Designing a nanobody against the UPF0122 protein E7480_05915

How does a small binder hold a helical surface where oily side chains lie among charged ones? Covering leucine and phenylalanine releases water favourably, but covering an aspartate or an arginine is costly unless a polar partner replaces that water. This is the problem posed by our site on the UPF0122 protein E7480_05915 from Eubacteriales. Every structure and binding effect here is inferred by computation, not observed.

The target sequence is: MYEKDLRLSILLDFYGELLTDKQRQAIEYYYDEDMSLSEIAEHLFISRQGVRDSIKRGEQMLYNMEAKLGLAARFEQQKKNADEILRLTGEISDINLKRSCVPDISVRADKITALAKEILR

The starting nanobody is: EVQLLESGGGLVQPGGSLRLSCAASGRRLNFWTMAWFRQAPGKERELVSEITSYGTTYYADSVKGRFTISRDNSKNTLYLQMNSLKPEDTAVYYCNAAGIRGFRGVEYWGQGTLVTVSS

A model of the two together, with the target as the first chain:
């Protein structure tokens, strides 16, 4: 099991289109597909040093954009909150079914669930 | 490019079990919401089960207690364990992944795998 920084995958989701194709591909192969620098070099038809340079420049661009914009961090917090809302509405529905059986509560819980799922997708 | 490849479908008798797999490639989907949908002949595609990146699960009422969704992030793979299968579960089952690309939401679908529950 490798311990590469998986936070780069999140940054690629947000900022990857701002990288050159070569930078983005090199980072994806290295971090997402766990390829060696030599394997990436063969795959992209460039030198091993070219791969290392592309990864370094791409990583710096990703970190700089996140430092300035903070979009990945804000989005991650919003998804975390929506996931907690989804979990809590499930509990509300379960409690209502077991104790109260109030239809209006179930309807509202279902609507809240649907909204939270939209945010999470 | 994200690609999703389903497997594990087949013919099974009522009461039987199947385990579906969806192997993802092109990107790590650890932080994406993944789901199983199904489409029976002549019907619209419907959500069967969903799992968020935080592990929270959802199940359609028709499958609660019988189906279990899970994911293995180290293998970039989504699973659906289907137990106590009924003829009504017959459908093509599709893997779905939803995430972000740039500043917009994106959604990817697999090709589907056929599940037939019949005597």
């Amino acid at each position: 099991m490798y311990e590469k920084d998986l936070r780069l995958s999140i940054l690629l989701d947000f900022y990857g289109e701002l990288l050159t194709d070569k930078q983005r591909q090199a980072i994806e192969y290295y971090y997402d597909e766990d390829m060696s620098l030599s394997e990436i070099a063969e795959h992209l038809f460039i030198s091993r040093q070219g791969v290392r340079d592309s990864i370094k420049r791409g990583e710096q661009m990703l970190y700089n954009m996140e430092a300035k914009l903070g979009l990945a961090a804000r989005f991650e917090q919003q998804k975390k909150n929506a996931d907690e809302i989804l979990r809590l509405t499930g509990e509300i529905s379960d409690i209502n079914l077991k104790r109260s059986c109030v239809p209006d509560i179930s309807v509202r819980a279902d609507k809240i669930t649907a909204l939270a799922k939209e945010i999470l997708r | 490019e994200v690609q999703l490849l389903e497997s594990g479908g087949g013919l099974v008798q009522p009461g039987g079990s199947l385990r579906l797999s969806c192997a993802a490639s092109g990107r790590r989907l650890n932080f994406w919401t993944m789901a199983w949908f199904r489409q029976a002949p002549g019907k619209e595609r419907e959500l069967v089960s969903e799992i968020t990146s935080y592990g929270t699960t959802y199940y359609a009422d028709s499958v609660k207690g019988r189906f279990t969704i899970s994911r293995d992030n180290s293998k970039n793979t989504l699973y659906l364990q289907m137990n106590s299968l009924k003829p009504e579960d017959t459908a093509v089952y599709y893997c779905n992944a939803a995430g972000i690309r740039g500043f917009r939401g994106v959604e990817y679908w697999g090709q589907g795998t056929l599940v037939t529950v019949s005597s």

Numbering runs sequentially along each chain, not by an antibody scheme. Every substitution is made in the nanobody, and each step is compared with the running best, initially the starting design.

Would phenylalanine 103 to tyrosine, in CDR3, count as affinity maturation? No, it erodes predicted affinity. Phe103 packs against the target's Leu71, whereas the tyrosine variant has no reliable pose. Tyrosine adds only a hydroxyl, which may be hard to satisfy beside an oily side chain.

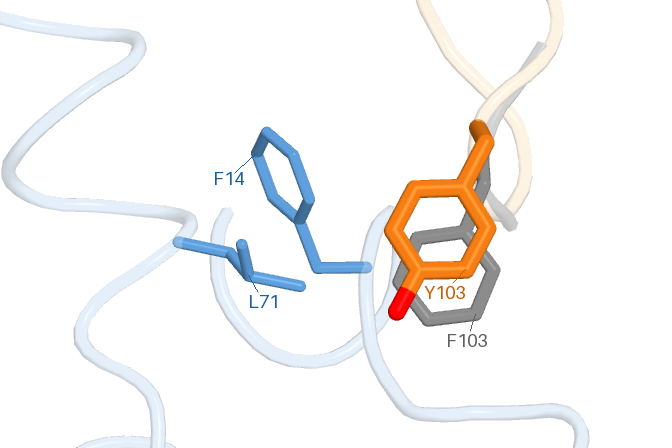
Phenylalanine 103 to tyrosine near the target's Phe14 and Leu71, with the old side chain gray, the new one orange and target residues blue. Dashes in these pictures mark polar contacts in a single prediction; some don't hold up in repeat predictions, and the text doesn't count them.

Should we expect phenylalanine 31 to leucine, in CDR1, to leave binding intact or change it? The prediction is a change for the worse. Phe31 rests on the target's Ile10, and with leucine the complex cannot be placed with confidence. Both side chains are hydrophobic, and that contact alone does not explain the loss.

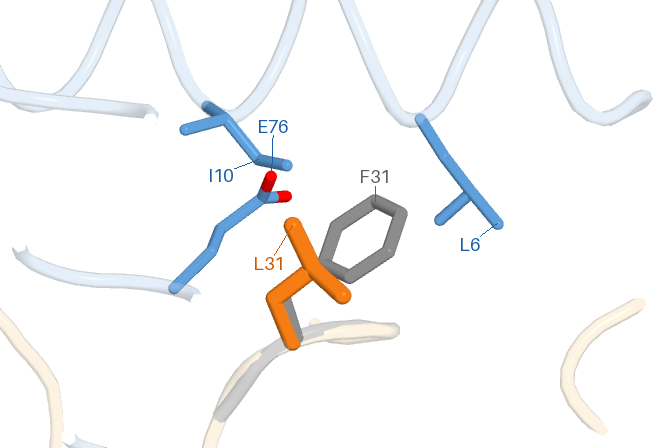
Phenylalanine 31 to leucine, with the target's Leu6, Ile10 and Glu76.

What verdict would you give arginine 27 to tyrosine, also in CDR1? Very unfavourable: predicted binding falls sharply. Arg27 forms salt bridges with the target's Asp13 and Asp32 and a hydrogen bond to the backbone of its Ser9. An uncharged ring cannot replace those bridges, which may be why no dependable pose emerges.

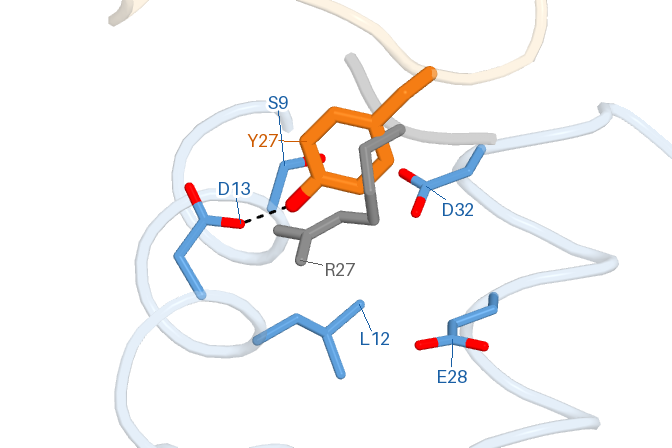
Arginine 27 to tyrosine, with the target's Ser9, Asp13, Glu28 and Asp32.

How does tyrosine 54 to glutamine, in CDR2, affect the thermodynamic favourability of binding? In the model it drops steeply. Tyr54 lies against the target's Lys79, Lys80 and Asp83 and hydrogen-bonds to the backbone of its Glu76 and Lys80. The variant's placement is uncertain. Glutamine can hydrogen-bond too, but probably cannot replace a broad ring lying along the lysines' hydrocarbon stems.

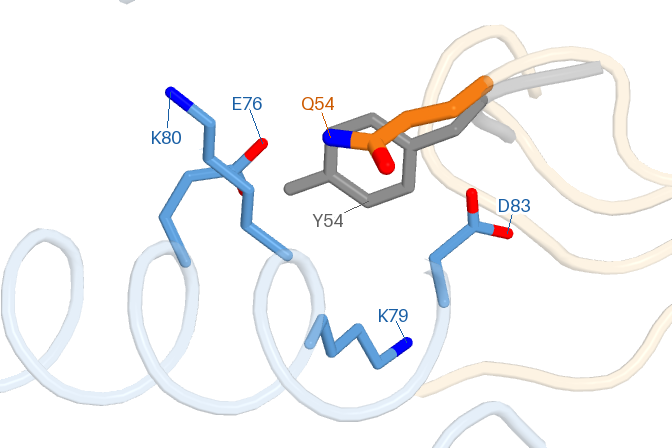
Tyrosine 54 to glutamine, laid onto the earlier pose, with the target's Glu76, Lys79, Lys80 and Asp83.

How would you characterise threonine 56 to leucine, nearby in CDR2? Unfavourable: predicted binding suffers badly, and no convincing pose remains. Thr56 does two jobs, hydrogen-bonding to the target's Asp83 and packing on its Leu86. Leucine has no hydroxyl, so it may crowd the aspartate while offering it no partner.

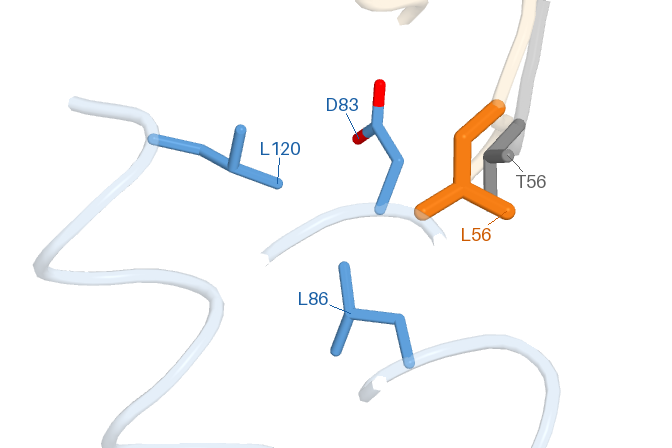
Threonine 56 to leucine, with the target's Asp83, Leu86 and Leu120.

Would threonine 33 to histidine, threonine 56 to arginine and glycine 102 to asparagine together mature affinity? No, predicted affinity erodes severely. Besides the Thr56 contacts, this step disturbs Thr33, which touches the target's Arg121 and hydrogen-bonds to the backbone of its Leu120, and Gly102, which shares a backbone hydrogen bond with the target's Asp13. The variant has no trustworthy pose. All three replacements are larger, but we cannot divide the blame.

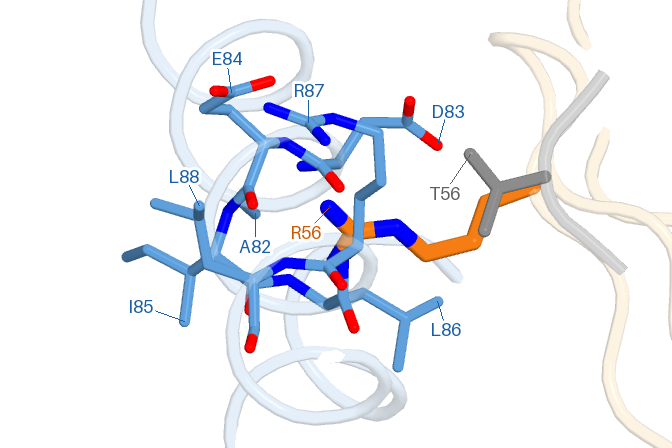
Threonine 56 to arginine, laid onto the earlier pose, with the target's Asp83, Leu86, Arg87 and their neighbours.

Should we expect threonine 33 to methionine with isoleucine 100 to phenylalanine to leave binding as it is? No, the prediction is a change for the better. Met33, in CDR1, gives up threonine's hydrogen bond but still packs on the target's Arg121. Phe100, in CDR3, keeps isoleucine's contact with the target's Phe75 and also reaches Arg121. Aromatic rings suit both partners, so extra packing plausibly outweighs the lost polar contacts, including the binder's Arg101 bridge to the target's Glu17. Neither substitution gets sole credit, and both enter the running best.

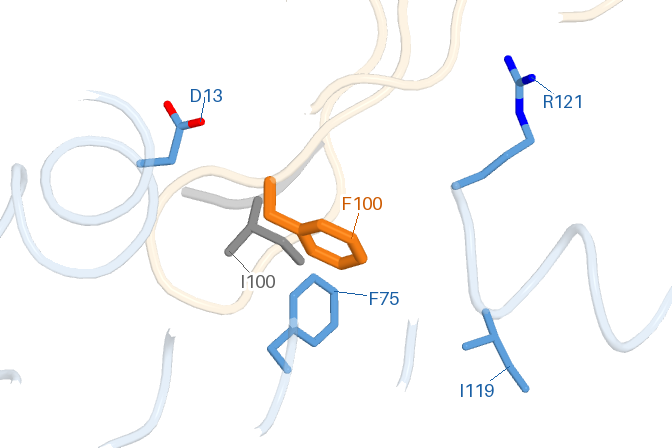
Isoleucine 100 to phenylalanine, with the target's Asp13, Phe75, Ile119 and Arg121.

What is your verdict on methionine 33 to threonine, phenylalanine 100 to isoleucine and phenylalanine 103 to proline? Strongly unfavourable: predicted binding goes down, and the pose becomes unreliable. The two reversions undo the packing just gained, leaving the starting design plus a proline. Phe103 has no steady target contact in the running best, so proline may do its harm by constraining the loop.

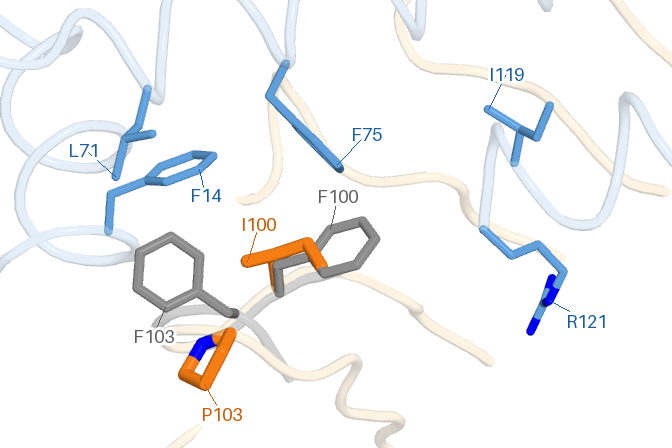
Phenylalanine 100 to isoleucine and phenylalanine 103 to proline, with the target's Phe14, Leu71, Phe75, Ile119 and Arg121.

What does threonine 56 to glycine do to the favourability of binding? The computed favourability falls a long way, with no well-defined pose. Glycine has no side chain to hydrogen-bond to the target's Asp83 or pack on its Leu86 and Arg87. Since shrinking this residue fares as badly as enlarging it, a compact hydroxyl-bearing side chain seems to be what suits the spot.

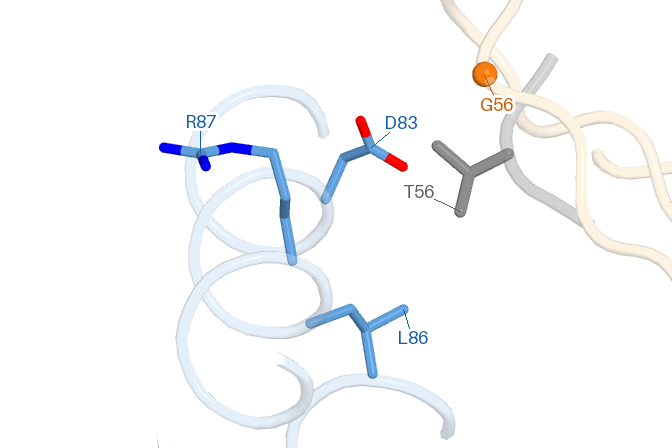
Threonine 56 to glycine, with the target's Asp83, Leu86 and Arg87.

How would you describe the effect of asparagine 96 to glycine, at the base of CDR3? Unfavourable: predicted binding suffers greatly. Asn96 hydrogen-bonds to the target's terminal Arg121, and the glycine variant settles into no clear pose. Losing the amide may matter, as may loosening the foot of the loop.

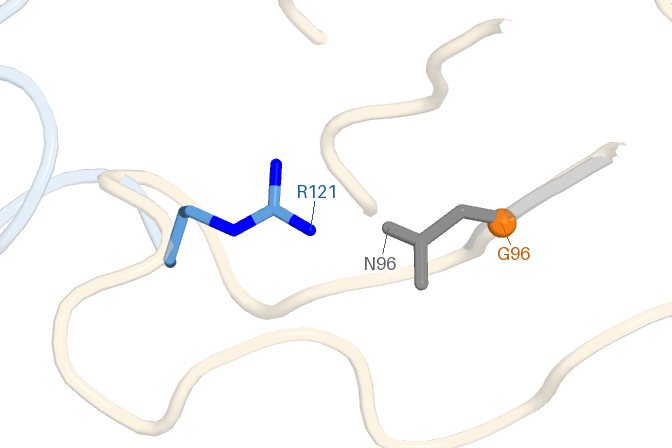
Asparagine 96 to glycine, laid onto the earlier pose, with the target's Arg121.

Is phenylalanine 31 to asparagine an affinity-maturing substitution? Yes, predicted affinity rises. Phe31 now packs on the target's Leu6 and Ile10. Asn31 keeps the Ile10 contact and adds a hydrogen bond to the target's Ser9, while the binder's Arg101 regains its bridge to the target's Glu17. These polar gains may explain the result, and Asn31 joins the running best.

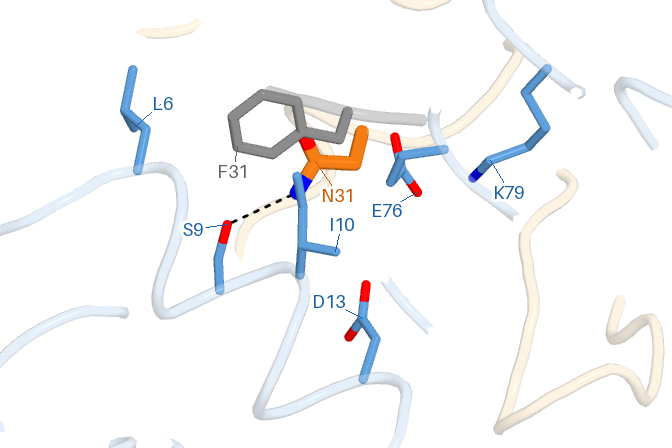
Phenylalanine 31 to asparagine, with the target's Leu6, Ser9, Ile10 and Asp13.

Will asparagine 31 to leucine with glutamate 107 to glutamine preserve binding or change it? Change it, for the worse, the model predicts. Leu31 still touches the target's Ile10 but cannot hydrogen-bond to its Ser9. Gln107, in CDR3, loses glutamate's salt bridge to the target's Arg121. The binder's Asn96 hydrogen bond and Arg101 bridge also disappear, so several polar losses could contribute.

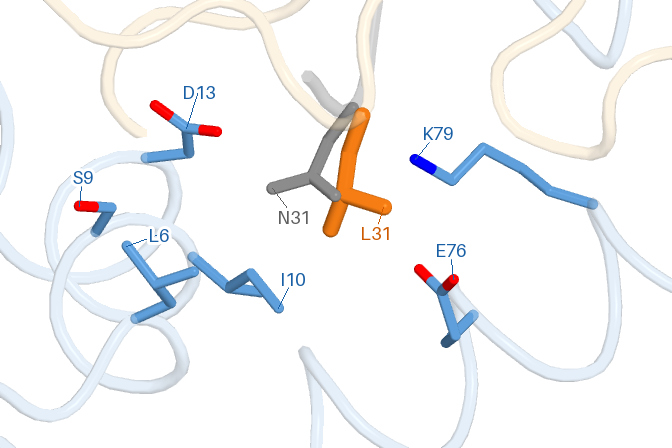
Asparagine 31 to leucine, with the target's Leu6, Ser9, Ile10 and Asp13.

What verdict would you give glutamate 107 to glutamine alone? Neutral: predicted binding is about flat, and the running best keeps glutamate. Gln107 only grazes the target's Arg121, so the salt bridge appears dispensable here. The previous loss therefore points to Leu31 in that setting, or to the combination.

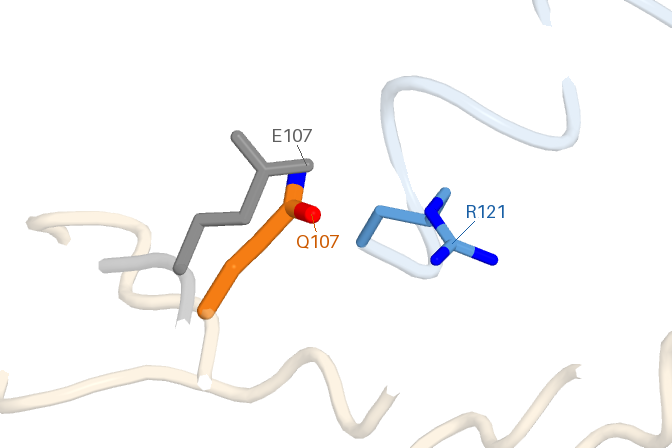
Glutamate 107 to glutamine, with the target's Arg121.

How do arginine 101 to isoleucine, glycine 102 to methionine and phenylalanine 103 to isoleucine affect the favourability of binding? The computed value is essentially unaffected. Ile101 packs on the target's Glu17 instead of bridging to it. Met102 makes a backbone hydrogen bond to the target's Asp13 and packs on its Phe14, both of which glycine only brushes. Ile103 keeps phenylalanine's current contacts with the target's Phe14 and Phe75 but loses Leu71. Gains and losses may cancel, and none of the three is carried forward.

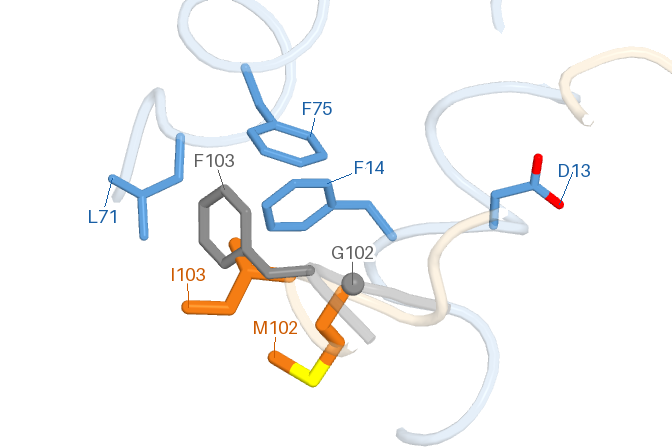
Phenylalanine 103 to isoleucine and glycine 102 to methionine, with the target's Asp13, Phe14, Leu71 and Phe75.

How would you characterise arginine 28 to lysine, tyrosine 54 to serine and phenylalanine 103 to tryptophan together? Very unfavourable: predicted binding suffers, and no credible pose is found. Lysine keeps the charge of Arg28, which packs on the target's Asp32, but serine removes the ring from the target's lysines, and tryptophan may crowd its Phe14, Leu71 and Phe75. Earlier results make positions 54 and 103 suspects, without isolating either.

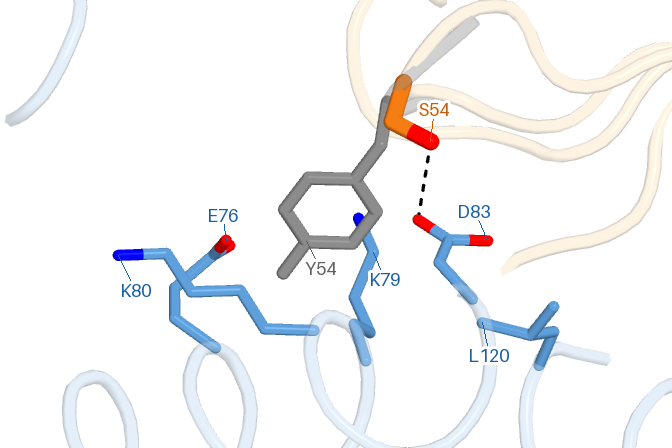
Tyrosine 54 to serine, with the target's Glu76, Lys79, Lys80 and Asp83.

Would arginine 28 to histidine, asparagine 31 to tryptophan and threonine 56 to leucine mature affinity? No, they erode predicted affinity heavily. His28 adds a hydrogen bond to the backbone of the target's Tyr31, and Trp31 in the binder trades the target's Ser9 for Asp13 as a hydrogen-bond partner. Leu56, however, presses on the target's Asp83 without bonding to it, and the binder's Tyr54 and Phe100 lose contacts. Leucine 56 is the likeliest cause, given its earlier result alone.

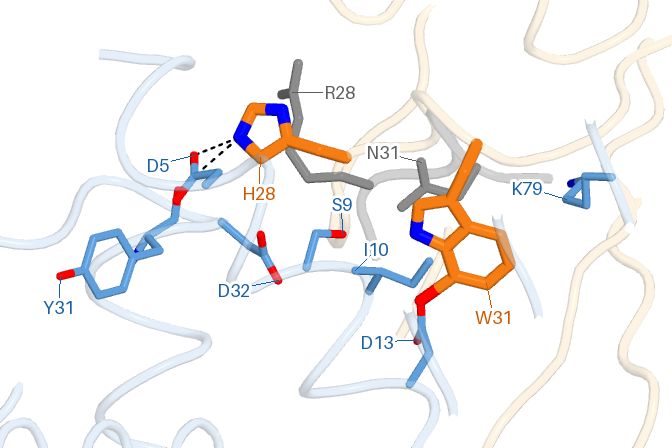
Asparagine 31 to tryptophan and arginine 28 to histidine, with the target's Ser9, Ile10, Asp13, Tyr31 and Asp32.

Should we expect glycine 26 to aspartate, asparagine 31 to leucine and tyrosine 58 to asparagine to leave binding intact or change it? Change it, for the better, according to the prediction, and all three enter the running best. Gly26 and Tyr58 only skim the target, and their replacements make no steady contact. Leu31 gives up the bond to the target's Ser9 and packs on its Leu6 and Ile10. Elsewhere, the binder's Phe100 reaches the target's Ile119, and Arg101 takes over from Arg27 in bridging to the target's Asp13. Leucine 31 appears in two earlier losses, so its value seems to depend on its surroundings, and the contacts do not reveal which substitution drives this gain.

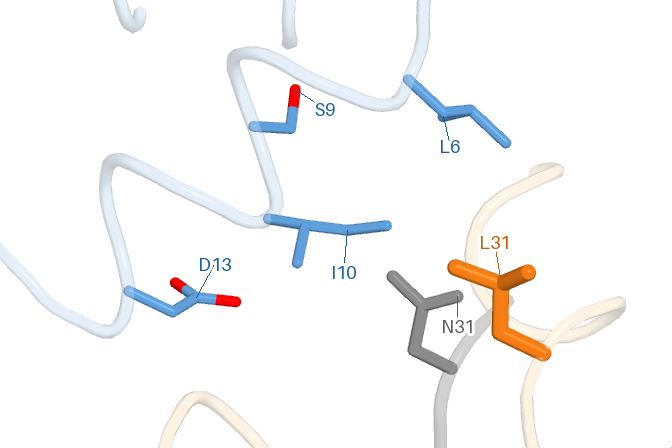
Asparagine 31 to leucine, with the target's Leu6, Ser9, Ile10 and Asp13.

What verdict would you give tryptophan 32 to phenylalanine, in CDR1? Neutral: predicted binding stays about level, so tryptophan remains. Trp32 hydrogen-bonds to the target's Asp13 in the starting design, but in the running best it has no steady contact, and neither does phenylalanine. There is apparently little at the interface to gain or lose.

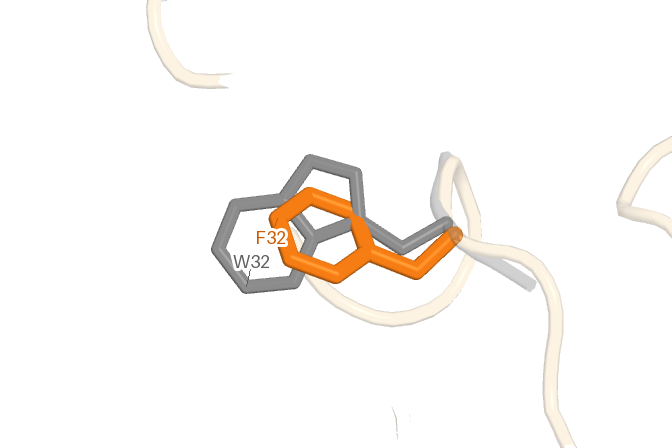
Tryptophan 32 to phenylalanine, with no target residue close enough to be drawn.

The best design overall carries Asp26, Leu31, Met33, Asn58 and Phe100. It is predicted to bind far better than the start, though confidence in its modelled interface is only moderate.

Its sequence is: EVQLLESGGGLVQPGGSLRLSCAASDRRLNLWMMAWFRQAPGKERELVSEITSYGTTNYADSVKGRFTISRDNSKNTLYLQMNSLKPEDTAVYYCNAAGFRGFRGVEYWGQGTLVTVSS

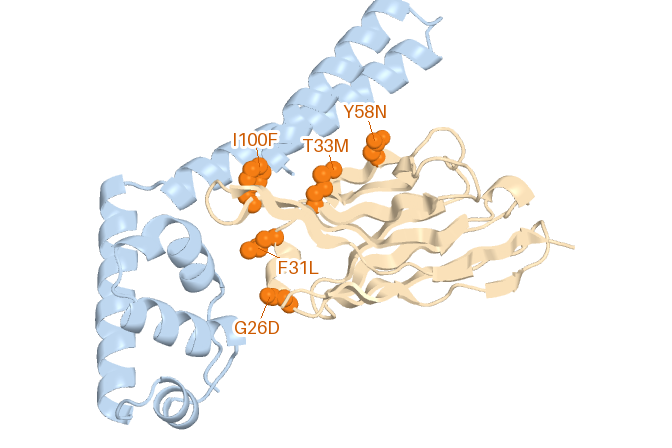
The whole final complex, with the target pale blue, the binder pale orange and the side chains that differ from the start as orange spheres.

So what does this target want from a binder? The predictions favour keeping CDR2's Tyr54 ring against the target's Lys79 and Lys80, and the small hydroxyl of Thr56 beside Thr52, both bonding to the target's Asp83. Around the target's Arg121, they favour the Asn96 amide and the paired packing of Met33 and Phe100, while the charge at binder position 107 appears optional. The target's Phe14, Leu71 and Phe75 seem to suit a hydrophobic residue at 103, with phenylalanine the best supported.

Near the target's Leu6, Ile10 and Asp13, the preferences depend more on context. Binder position 31 takes asparagine or leucine according to the rest of the design, and an arginine, first at 27 and later at 101, pairs with Asp13. The predictions argue against tyrosine at 27 or 103, glycine at 96, removing the ring at 54, and replacing Thr56 with a side chain that lacks its hydroxyl.